How do you cover a greasy patch on a protein while also satisfying the charges around it? That is the problem posed by this PRD domain-containing protein from Clostridioides difficile, whose site mixes aromatic and aliphatic side chains with acidic and basic ones.

Here is the target: MNAQLSEGHTLASDITKLIQEVLSIVRYHFRIEFHEESVFYYRFIMHLKFFAQRLLLDSAHEGETDKELLSIIKSKYNKEFECVVKIKNFIKKQYNYILTDDELIYLTIHLAKVVKDSNM

And here is our starting minibinder, 94 residues long: DLEEEYDAKMKELREAEKELKKMVKKAKKEGASKKRQKKVKDNLAFAQLSIKFLERQYQKWEATGGKDKKMEIDFGWVLGLFYEDIMADLEAVQ

Folding the sequences together gives this model.
Amino acid sequence: MNAQLSEGHTLASDITKLIQEVLSIVRYHFRIEFHEESVFYYRFIMHLKFFAQRLLLDSAHEGETDKELLSIIKSKYNKEFECVVKIKNFIKKQYNYILTDDELIYLTIHLAKVVKDSNM
Amino acid sequence: DLEEEYDAKMKELREAEKELKKMVKKAKKEGASKKRQKKVKDNLAFAQLSIKFLERQYQKWEATGGKDKKMEIDFGWVLGLFYEDIMADLEAVQ
Repeated sequence: MNAQLSEGHTLASDITKLIQEVLSIVRYHFRIEFHEESVFYYRFIMHLKFFAQRLLLDSAHEGETDKELLSIIKSKYNKEFECVVKIKNFIKKQYNYILTDDELIYLTIHLAKVVKDSNM
Repeated sequence: DLEEEYDAKMKELREAEKELKKMVKKAKKEGASKKRQKKVKDNLAFAQLSIKFLERQYQKWEATGGKDKKMEIDFGWVLGLFYEDIMADLEAVQ
């Protein structure tokens, strides 16, 4: 991953852009509007900020996966996982970063929570 | 100290899981609405999956001898966010 990708970008603006891109993927996939005043939305944004900072600073860890947990997550939250695969593919193409299985599990669990809240 | 925070928060999360299990059984026994039964079952499932994920992430950090500072900071954030979500879920169905 490139430190200081370009002269025209700051880390904060790049984090914001990444978050907005992920939120757009989610909105399109589920055809939802977020409850932006909700604590679950706030927490999802905090998760995305943390994730974006790690990704853009190339500080992510190689993760071991729990194959049992990954299988359960794919089965129970299959629509959410499909969305996270779209996010994975977008991030690989745009940022040359491959999400680890742990990051896929993490994002799927929290996406399921915020999507459930948005449908209420 | 992450070990102390983990132990304390996981104790509370496991108690929350135990309470959610009781609520699922109670909702079935009392013939609660389908909406109520689904809500408590979904909250239990979320708690169980989250606890398992947290345990695995902590075990990975322990395997480094507790020396991976990036992993330590990351897990601290993740633990806090899952804790708040699960405790909010428990409060919402009590």

Every structure and binding outcome here is a computer prediction, not a measurement.

The binder meets the target with its second and third helices. A script chooses mutations and applies them to the best design so far, which I'll call the template.

We begin with F53→L + Q57→Y, which is predicted to diminish binding sharply. In the template's second helix, F53 rests against target L69, I105 and Y106, while Q57 hydrogen-bonds to target D102. The mutant cannot be placed reliably on the target, so we have no new contacts to read. The smaller hydrophobe, the bulkier polar group or both could be responsible.

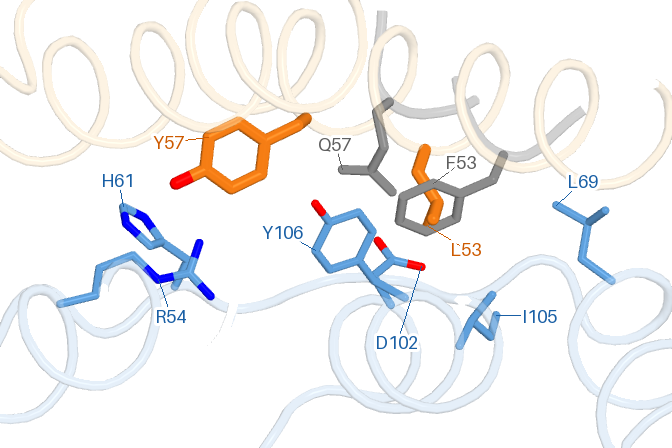
F53→L + Q57→Y, with old side chains in gray, new ones in orange and target residues, including L69, D102, I105 and Y106, in blue. The close-ups each come from a single predicted structure, whose polar contacts are dashed; a bond that most other predictions lack is treated as absent in the text.

In the third helix, D74→V is predicted to diminish binding. The aspartate forms a salt bridge with target R54, whereas valine leans on target F50. A small nonpolar contact apparently does not repay the loss of the charge pair.

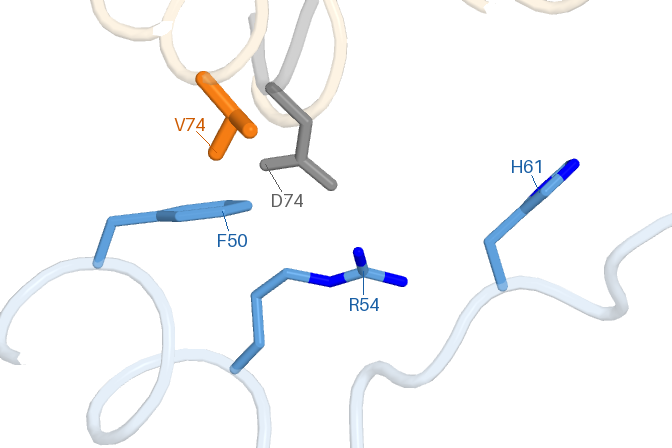
D74→V beside target F50, R54 and H61.

With L49→F + F53→I, predicted binding diminishes greatly. Binder L49 normally lies against target I73, K76 and Y77, one helical turn from F53. Both replacements are hydrophobic, yet no trustworthy arrangement of the complex emerges. Shape probably matters as well as greasiness, though we cannot say at which position.

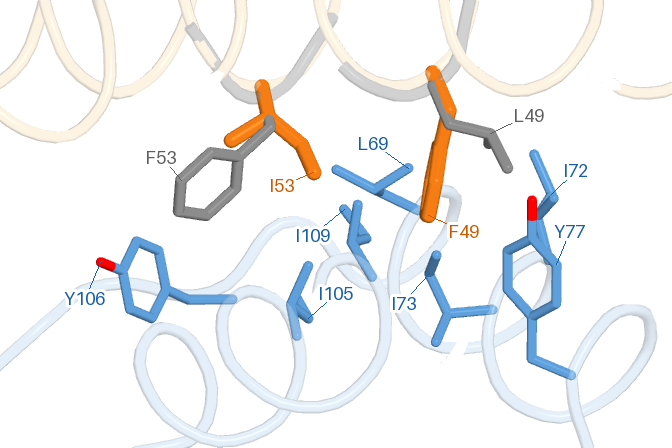
L49→F + F53→I laid onto the template's pose, near target L69, I73, Y77, I105 and Y106.

K39→R leaves predicted binding about where it was. This second-helix lysine has no lasting partner, and arginine, carrying the same charge, only grazes target M120. We keep the lysine.

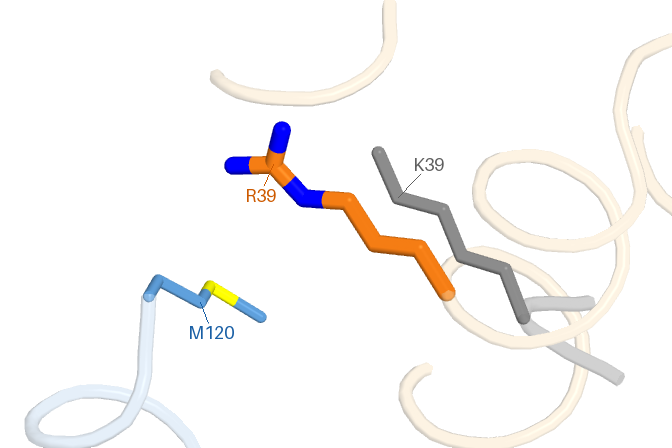
K39→R with target M120.

Now take F46→L + F53→L, which is predicted to diminish binding severely. In the template, F46 lies against target I109 and K113, so this design removes two interface rings from the second helix. Its position on the target becomes uncertain. Leucine may be unable to replace a broad aromatic face at one or both sites.

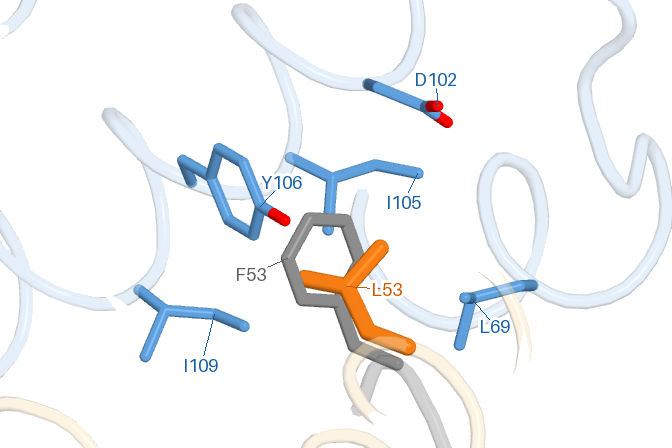
F53→L among target L69, D102, I105, Y106 and I109.

The pair F46→M + F82→Y is predicted to diminish binding by a wide margin. The binder's new methionine still meets target I109 and K113. On the third helix, F82 touches target Y106, I109 and H110, and tyrosine keeps all but I109. Such modest contact changes do not explain so large a drop, and neither mutation can be singled out.

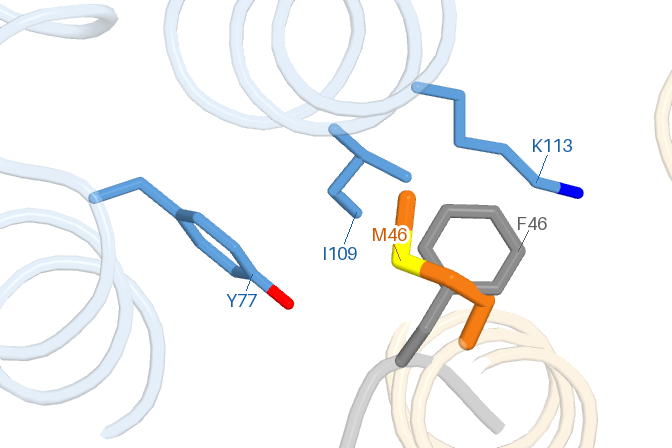
F46→M near target Y77, I109 and K113.

What about F53→D + F82→E? Predicted binding diminishes steeply. Both original rings contact target Y106 and its hydrophobic neighbours, and with acids in their place the binder finds no dependable fit. The likely cost is stripping water from carboxylates to set them against a largely nonpolar surface.

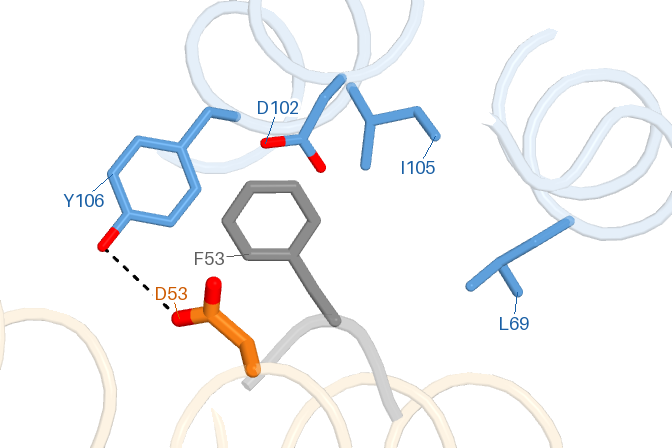
F53→D with target L69, D102, I105 and Y106.

D1→G + M87→L makes no appreciable difference to predicted binding. One position is at the binder's N-terminus and the other in its third helix, and neither engages the target consistently, before or after. The starting design remains our template.

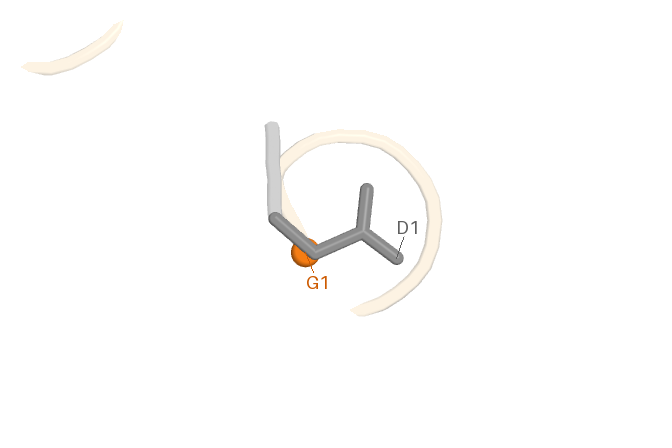
D1→G, with no target residue close enough to draw.

Next comes D74→Y, and it is predicted to diminish binding. Tyrosine merely brushes target R54, where aspartate makes a salt bridge. Elsewhere, binder D42 loses its bridge to target K116, and binder K60 its hydrogen bond to the backbone of target E64. Since valine and tyrosine both fall short despite their different sizes, the negative charge seems to be what counts.

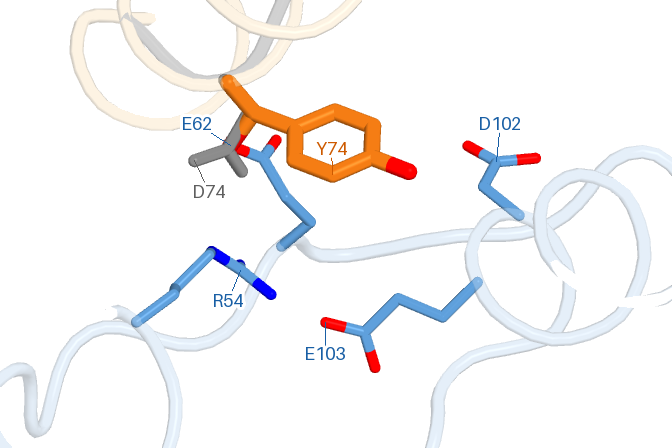
D74→Y, with the old binder laid onto the new pose, near target R54, E62, D102 and E103.

For Q57→H, the prediction is diminished binding. Histidine preserves the hydrogen bond to target D102 and also presses against that residue. But the binder shifts, and its D42, L49 and K60 lose their respective links to target K116, Y77 and the E64 backbone. Accommodating a rigid ring here may cost contacts across the interface.

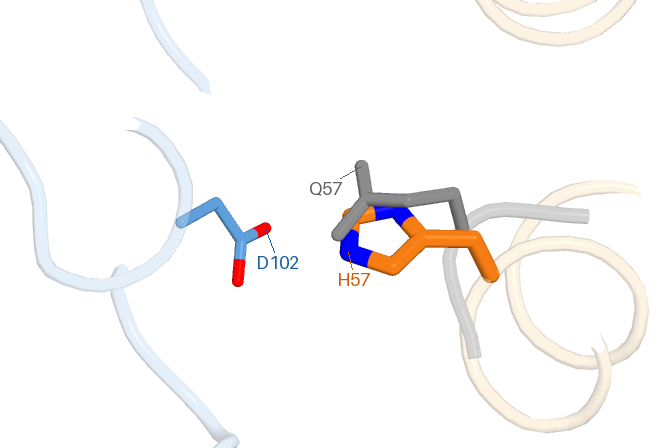
Q57→H beside target D102.

F46→G is predicted to diminish binding drastically. With no side chain, the position gives up target I109 and K113 and only skims target Y77. This single mutation suggests that the binder needs bulk here, although glycine may also loosen the helix.

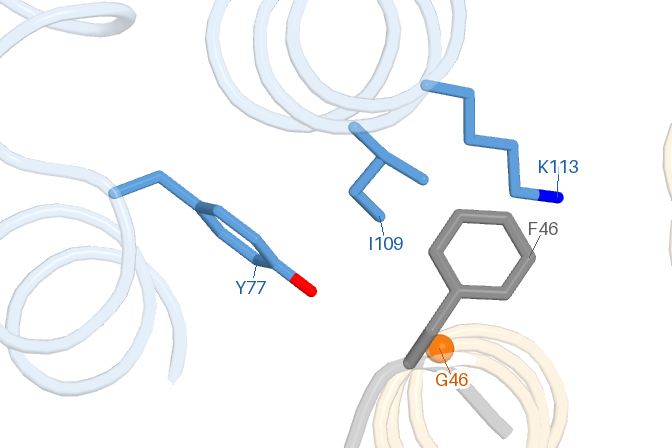
F46→G with target Y77, I109 and K113.

With F46→Y + M71→L, predicted binding holds roughly level. Tyrosine retains the ring's contacts with target I109 and K113 and adds a hydrogen bond to target H110. In the third helix, leucine hardly reaches target H61, which methionine sits against. The mutations may each be neutral or may cancel, and neither is carried forward.

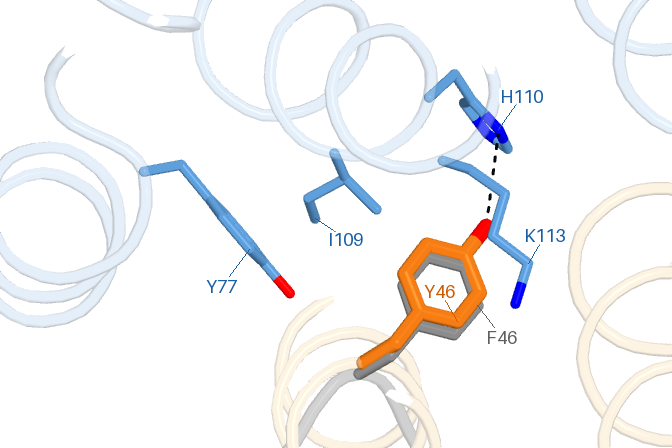
F46→Y near target Y77, I109, H110 and K113.

Then we have F82→M, which is predicted to boost binding greatly. Methionine stays against target Y106 and H110 but gives up I109, and binder K60 loses its hydrogen bond to the target's E64 backbone. The contacts alone do not explain the gain, especially as tyrosine at this position has the same partners. Perhaps a flexible, unbranched chain settles against the target's rings more comfortably than another ring can. This design becomes the template.

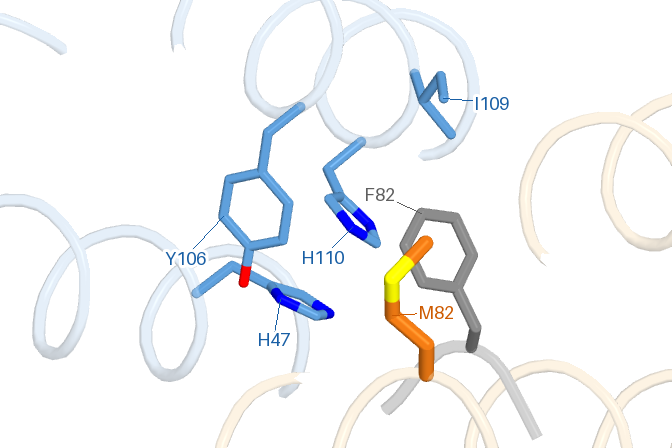
F82→M among target H47, Y106, I109 and H110.

On that background, K39→N + A88→L is predicted to boost binding. Asparagine hydrogen-bonds to target K116, where the binder's lysine has no steady partner. In the third helix, leucine makes only glancing contact with target R43, as alanine does. A new hydrogen bond and less positive charge near a target lysine are plausible reasons, but neither mutation is tested alone. Both join the template.

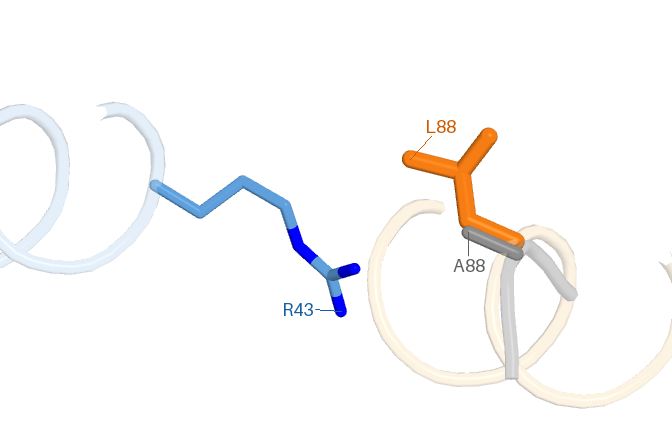
A88→L beside target R43.

D85→L is predicted to diminish binding markedly. In the current template, this third-helix aspartate forms a salt bridge with target R43 and a hydrogen bond with target H47. Leucine instead nestles against target F40, R43 and H110. Other contacts rearrange: binder R56 gains a bridge to target E68, for example, while binder F46 parts from target H110 and binder V78 from target F50. The new contacts seem a poor substitute for a well-placed carboxylate, and the aspartate stays.

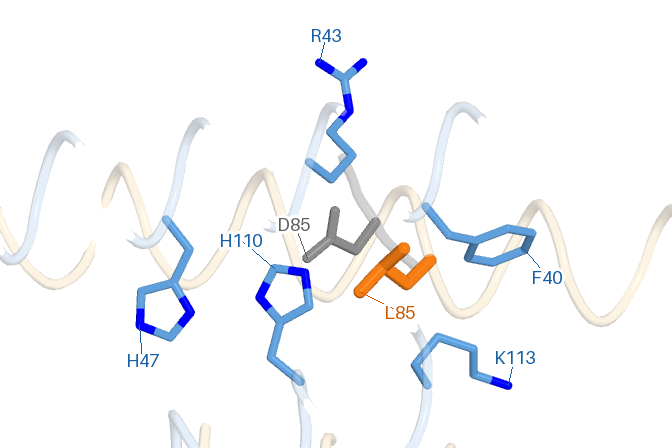
D85→L with target F40, R43, H47, H110 and K113.

In a binder loop, D68→N has essentially no effect on predicted binding. The aspartate scarcely meets target H61, and asparagine has no persistent contact, so there appears to be little to lose. The template stands.

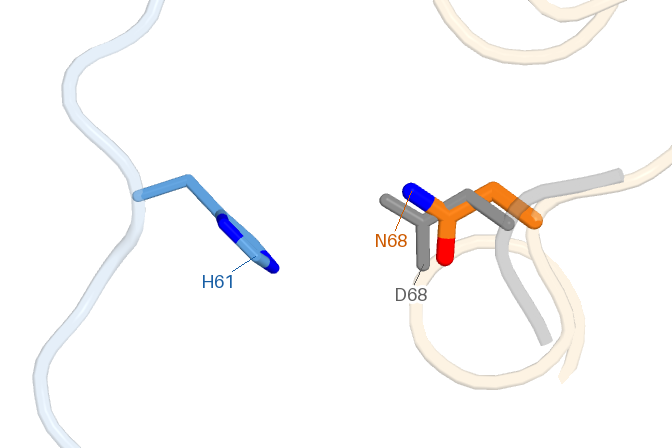
D68→N near target H61.

Predicted binding is also about unchanged by E84→D. Although binder E84 bridges to target R43 in the starting design, it makes only faint contact in this template, and the shorter acid does likewise. We retain the glutamate.

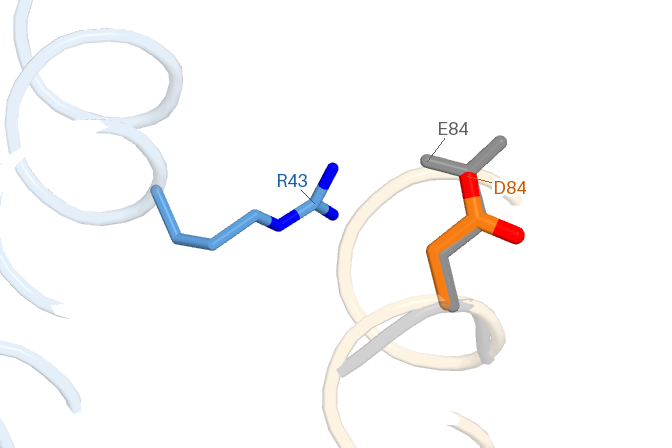
E84→D beside target R43.

The best design overall therefore carries K39→N + F82→M + A88→L. Together these are predicted to boost binding far above the start, with a confidently modelled interface.

Here is its sequence: DLEEEYDAKMKELREAEKELKKMVKKAKKEGASKKRQKNVKDNLAFAQLSIKFLERQYQKWEATGGKDKKMEIDFGWVLGLMYEDIMLDLEAVQ

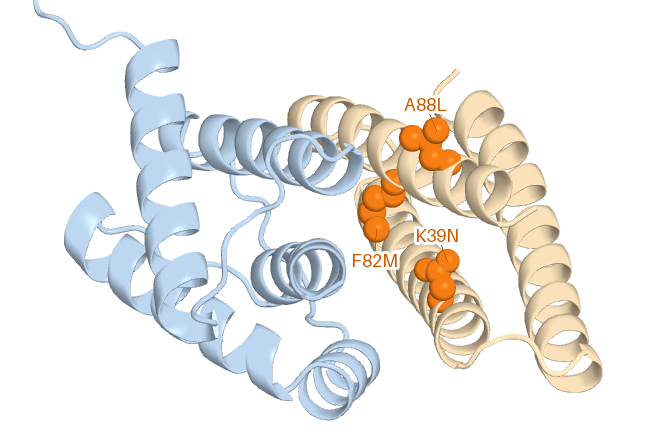
The final complex, with the target in pale blue, the binder in pale orange and the side chains changed by K39→N + F82→M + A88→L as orange spheres.

So what does this target want? On the binder's second helix, the predictions favor aromatic rings at 46 and 53, covering the target surface around L69, I105, Y106 and I109, with binder L49 alongside. Tyrosine appears tolerable at 46, and the case for 53 rests on paired mutations. On the third helix, they favor flexible methionine over phenylalanine at 82, against target Y106 and H110.

Around that core, they favor matched polar partners: binder aspartates at 74 and 85 for target R54 and R43, glutamine at 57 for target D102, and possibly asparagine at 39 for target K116, which comes together with leucine at 88. They argue against shrinking the second helix's rings, putting acids into the hydrophobic core, or trading those aspartates' salt bridges for uncharged bulk.